Mutating an antibody against a flagellar FlbD family protein

The target is a bacterial flagellar FlbD family protein: MIELSRLNGKVFFLNHNLIEIFEATPDTVIKLTDGTKYVVRESTAEMLEKIVAFNRQIFAEKTRVE

The starting antibody Fv is: VH: QVQLVQSGAEVKKPGSSVKVSCKASGGSISSSTVSWVRQAPGQGLEWMGWIFQMLGMTNYAQKFQGRVIITADESSNTAYMELNSLKSEDTAVYYCAKSLQNTPGTIRINGYRRAGIWGQGTMVTVSS VL: DIVLTQTPLSLPVSLGDQASISCRSSQSLLDSDGNNRLHWYLQKPGQSPKLLIYKASNRFSGVPDRFSGSGSGTDFTLKISRVEAEDLGVYFCSQLTPLGRITFGAGTKLELK

The site combines a strand running from E20 to A24, nearby residues such as N17, I19, K31 and T33, and a helical face bearing T44, L48, I51 and N55. CDR-H3 lies along the strand, CDR-H2 meets the helix, and CDR-L1 sits near K31. All structures and binding changes here come from computation, not experiment.

Antibody residues are marked VH or VL and numbered sequentially along each chain; unmarked residues are the target's. Each candidate is built on, and compared with, the baseline, the best design so far.

Candidate 1. Problem: VH R108 in CDR-H3 forms a salt bridge with E20. What follows from R to N at position 108? Solution: Predicted affinity decreases, and the baseline stands. Asparagine rests against I21 but has no charge to pair with E20, which probably explains the loss.

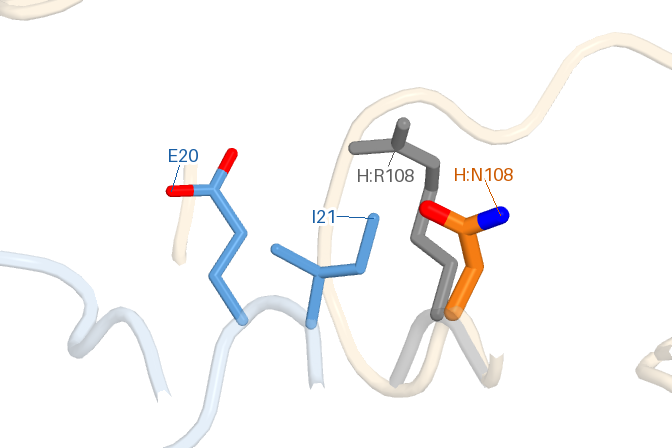
VH R to N at position 108 near E20 and I21, with the old side chain gray, the new one orange and target residues blue, as in all close-ups. Throughout, dashed lines are the polar contacts of just the one model drawn; only those that persist from model to model count as bonds in the text.

Candidate 2. Problem: VH I109 packs against I19 and F22 and shares a backbone hydrogen bond with E20. How does I to F at position 109 fare? Solution: It is a far poorer predicted binder and is dropped. The complex cannot be modelled reliably, so its contacts are unknown. The rigid ring may be too bulky for this hydrophobic spot.

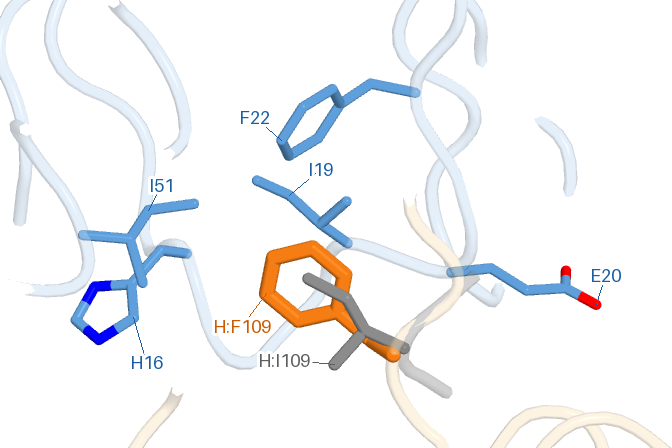
VH I to F at position 109, with H16, I19, E20, F22 and I51.

Candidate 3. Problem: VH G105 makes a backbone hydrogen bond with A24. What does G to T at position 105 do? Solution: The mutation is predicted to improve binding and enters the baseline. The A24 bond persists, and VL S32 gains a hydrogen bond to the G35 backbone. Threonine adds no contact itself, but replacing flexible glycine may steady the loop.

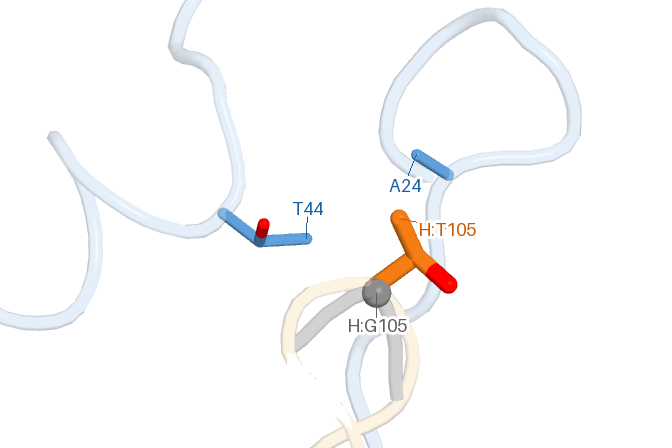
VH G to T at position 105, with A24 and T44.

Candidate 4. Problem: VH T106 touches I21 and E23 and hydrogen-bonds to E23, while VL S32 bonds to the G35 backbone. What happens with T to S at VH position 106 plus S to P at VL position 32? Solution: Predicted affinity increases, and both are carried forward. Serine keeps the E23 bond but sheds the packing, while proline lies against D34 and G35. Elsewhere, VH M54 reaches L48 and VL P98 reaches T33, though VL loses salt bridges to E20 and K37. Neither mutation can be credited alone.

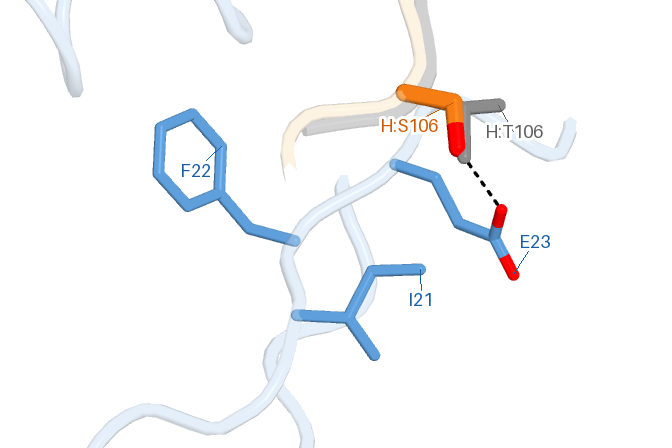
VH T to S at position 106, with I21, F22 and E23.

Candidate 5. Problem: VH N110 hydrogen-bonds to the backbones of N17, I19 and E20. What is the effect of N to R at position 110? Solution: This candidate ranks lower, so asparagine stays. Arginine keeps the N17 and E20 bonds and packs against N17 and T33, but loses the I19 bond. A short amide seems better shaped to engage this stretch of backbone.

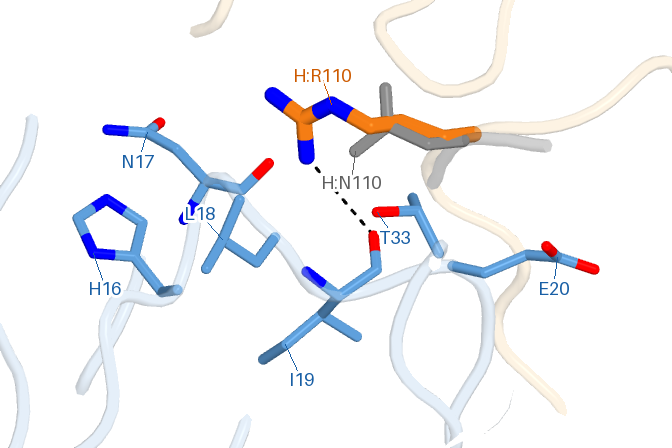
VH N to R at position 110, with H16 through E20 and T33.

Candidate 6. Problem: VL L99 in CDR-L3 rests on L18. How does L to H at position 99 compare? Solution: It is expected to hurt and is set aside. Histidine only grazes L18 and T33, suggesting that a polar ring is a poor substitute for contact between two leucines.

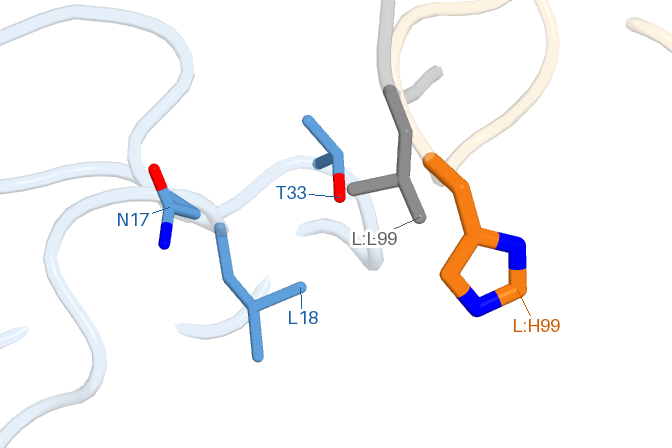
VL L to H at position 99, with N17, L18 and T33.

Candidate 7. Problem: Next door, VL P98 lies against T33. What comes of P to H at position 98? Solution: The mutation is predicted to impair binding, and proline remains. Histidine still meets T33, and VL R37 even regains its E20 salt bridge, so the contacts do not explain the decline. Proline may help shape the loop.

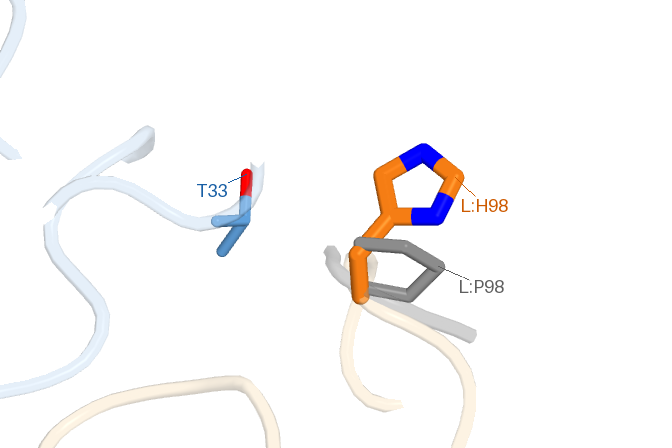
VL P to H at position 98, with T33.

Candidate 8. Problem: VH I109 sits against I19 and F22. What about I to N at position 109? Solution: Predicted affinity decreases sharply, leaving the baseline unchanged. No dependable bound structure emerges. Since both a polar amide and an aromatic ring do badly, this spot probably needs hydrophobic character and a particular shape.

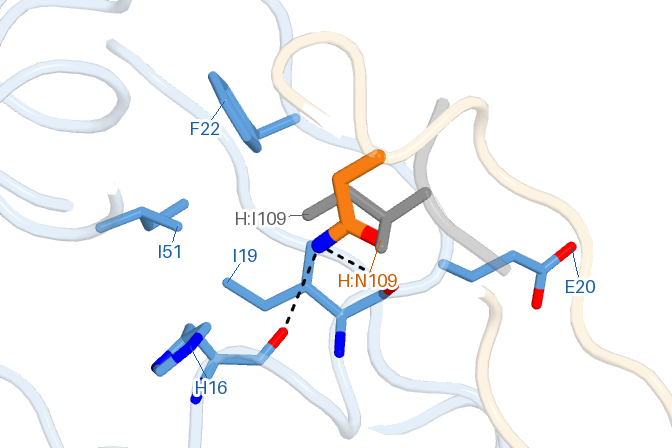
VH I to N at position 109, with H16, I19, E20, F22 and I51.

Candidate 9. Problem: VH G56 in CDR-H2 just brushes N55. What does G to V at position 56 bring? Solution: The result is a better predicted binder and becomes the baseline. Valine packs against V52 and N55, plausibly covering helix surface that glycine leaves open.

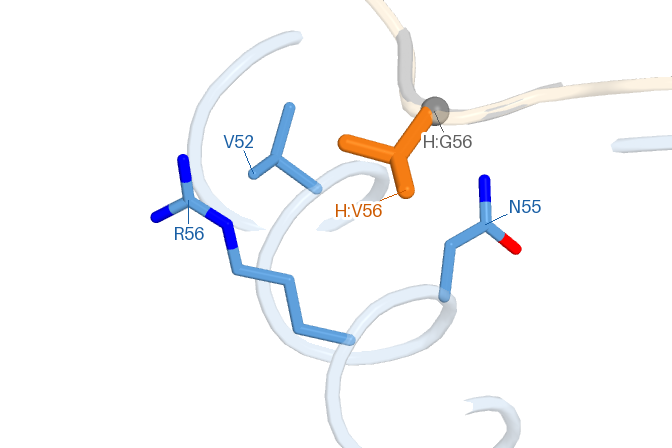
VH G to V at position 56, with V52, N55 and R56.

Candidate 10. Problem: VH R108 now packs against E20 and I21 as well as forming its salt bridge. How does R to H at position 108 perform? Solution: It ranks lower and is not kept. Like asparagine, histidine touches I21 without pairing with E20. Both results point to a need for a long, positively charged side chain.

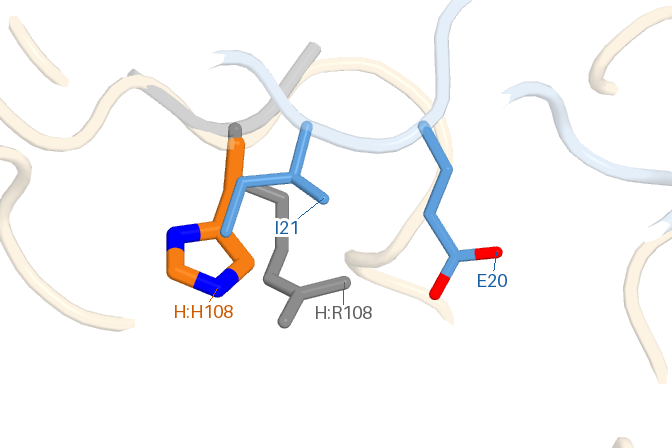
VH R to H at position 108, with E20 and I21.

Candidate 11. Problem: VL P32 in CDR-L1 contacts D34 and G35. What results from P to R at position 32? Solution: Predicted affinity is essentially unchanged, so the baseline keeps proline. Arginine touches G35 and hydrogen-bonds to T36, while its backbone bonds with that of D34. These bonds may merely replace ones to water.

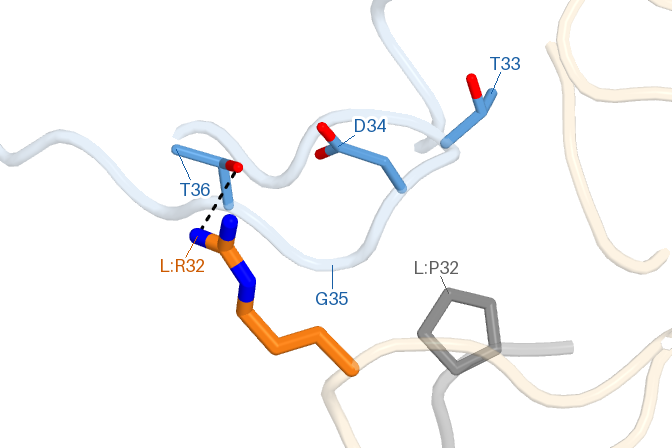
VL P to R at position 32, with T33 through T36.

Candidate 12. Problem: VH M54 leans on L48. What is the outcome of M to W at position 54? Solution: The candidate ranks about level, and methionine stays. Tryptophan meets the same leucine, and its extra bulk apparently finds nothing more to grip.

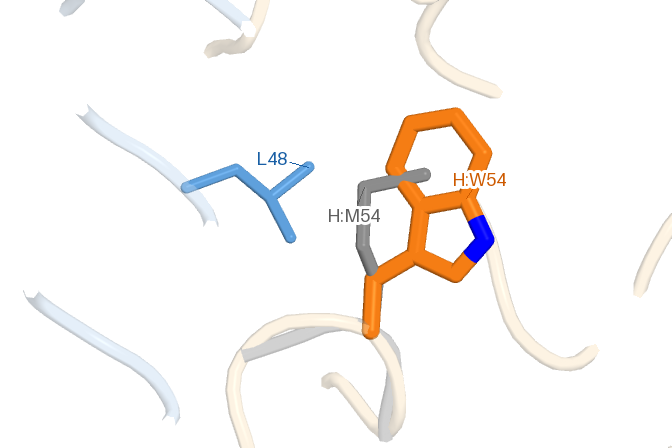
VH M to W at position 54, with L48.

Candidate 13. Problem: VH F52 in CDR-H2 has no consistent contact with the target. What does F to L at position 52 do? Solution: It is expected to help and joins the baseline. Leucine makes no lasting contact either, and VH M54 loses its hold on L48, so the contacts leave the gain unexplained. The smaller side chain might let the neighbouring loops settle differently.

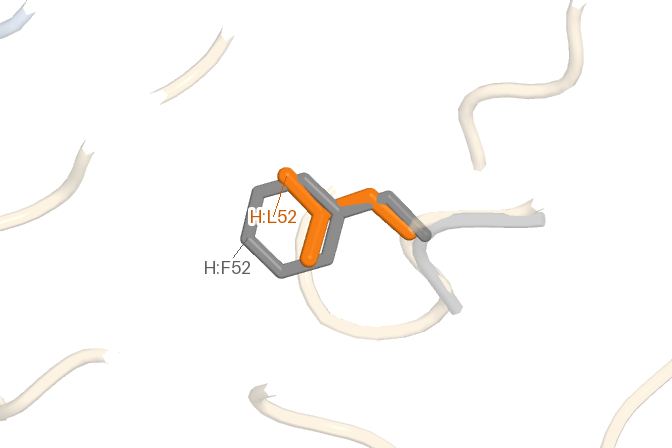
VH F to L at position 52, with no target residue near enough to draw.

Candidate 14. Problem: VL P32 still lies against D34 and G35. How does P to T at position 32 fare? Solution: Predicted binding holds about steady, and the mutation is not adopted. Threonine touches only G35. With proline, arginine and threonine performing alike, this position seems tolerant.

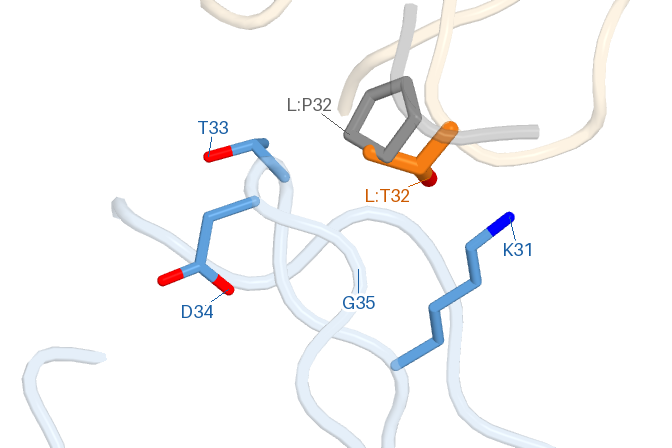
VL P to T at position 32, with K31, T33, D34 and G35.

Candidate 15. Problem: VH L55 packs against L48 and I51, and its backbone bonds to N55. VH I107 packs against F22 and pairs with its backbone. What follows from L to P at position 55 together with I to L at position 107? Solution: The pair ranks far lower, and both are discarded. Leucine keeps the F22 contacts and adds T44 and L48. Proline keeps the packing but loses the N55 bond, and VH V56 also slips off N55. Proline's lack of a backbone NH is a plausible cause, but the two effects cannot be separated.

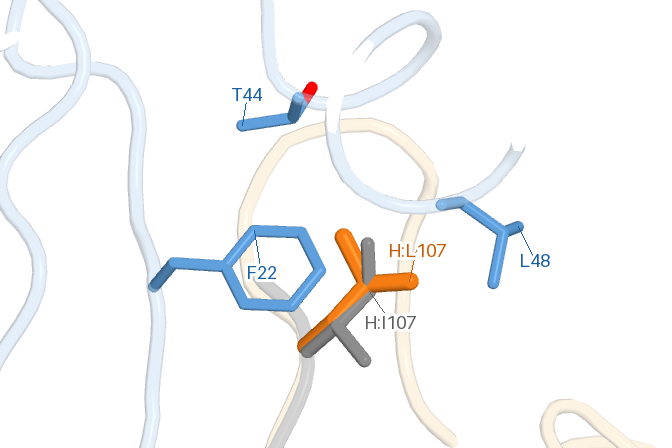
VH I to L at position 107, with F22, T44 and L48.

Candidate 16. Problem: VH I107 meets F22 through both side chain and backbone. What happens with I to S at position 107? Solution: This is predicted to impair binding severely, so isoleucine stays. Serine retains the backbone bond and still touches F22, so the contacts alone do not account for the drop. A small polar group probably buries much less of the aromatic ring.

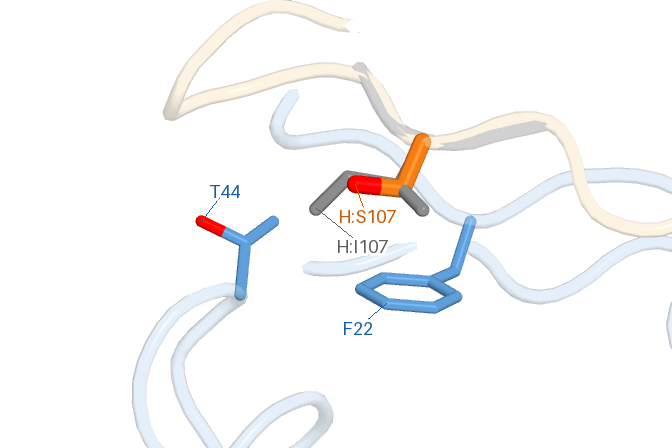
VH I to S at position 107, with F22 and T44.

Candidate 17. Problem: VH T105 holds A24 through a backbone hydrogen bond. What is the effect of T to K at position 105? Solution: Predicted affinity barely moves, and threonine is retained. Lysine makes the same bond and nothing more. This fits the idea that leaving glycine behind matters more than which of these side chains replaces it.

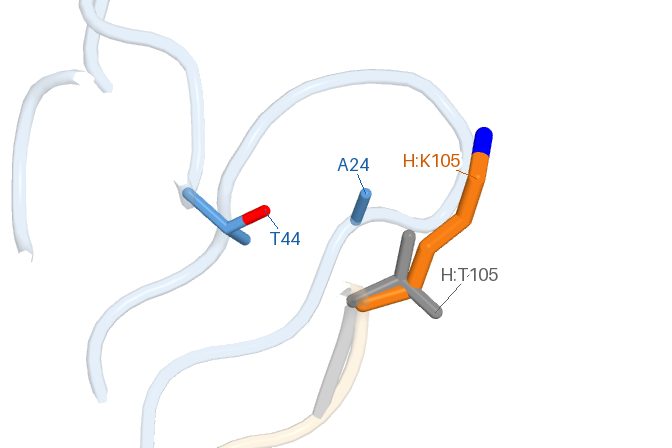
VH T to K at position 105, with A24 and T44.

The best design overall is candidate 13: VH: QVQLVQSGAEVKKPGSSVKVSCKASGGSISSSTVSWVRQAPGQGLEWMGWILQMLVMTNYAQKFQGRVIITADESSNTAYMELNSLKSEDTAVYYCAKSLQNTPTSIRINGYRRAGIWGQGTMVTVSS VL: DIVLTQTPLSLPVSLGDQASISCRSSQSLLDPDGNNRLHWYLQKPGQSPKLLIYKASNRFSGVPDRFSGSGSGTDFTLKISRVEAEDLGVYFCSQLTPLGRITFGAGTKLELK

It carries VH L52, V56, T105 and S106, along with VL P32. It is a far better predicted binder than the starting antibody, and its interface is modelled with confidence.

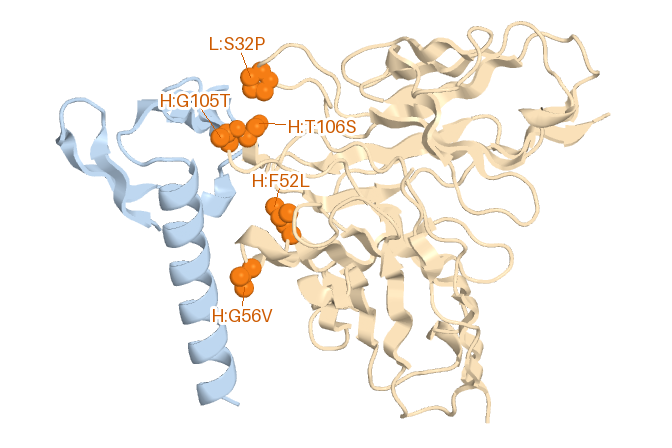
The final complex, with the target pale blue, the antibody pale orange and side chains that differ from the start as orange spheres.

What does this target want from a binder? The predictions favor a CDR-H3 that pairs with the backbone at E20, F22 and A24. Isoleucines at VH 107 and 109 cover the hydrophobic patch of F22 and I19, and arginine at VH 108 answers the charge of E20. Asparagine at VH 110 bonds to the N17 and I19 backbone, a hydroxyl at VH 106 meets E23, and threonine or lysine is preferred to glycine at VH 105.

Along the helix, the predictions favor leucine at VH 55 with its backbone bond to N55, valine at VH 56, and leucine over phenylalanine at VH 52, outside the direct contacts. In VL they favor P98 beside T33 and L99 near L18. VL 32 and VH 54 accept the substitutions tried on them alone, without predicted gain.

The changes expected to hurt most are a polar residue at VH 107 or 109, an aromatic ring at VH 109, and proline at VH 55 combined with leucine at VH 107. The predictions also advise against losing the charge at VH 108, placing arginine at VH 110, or putting histidine at VL 98 or 99.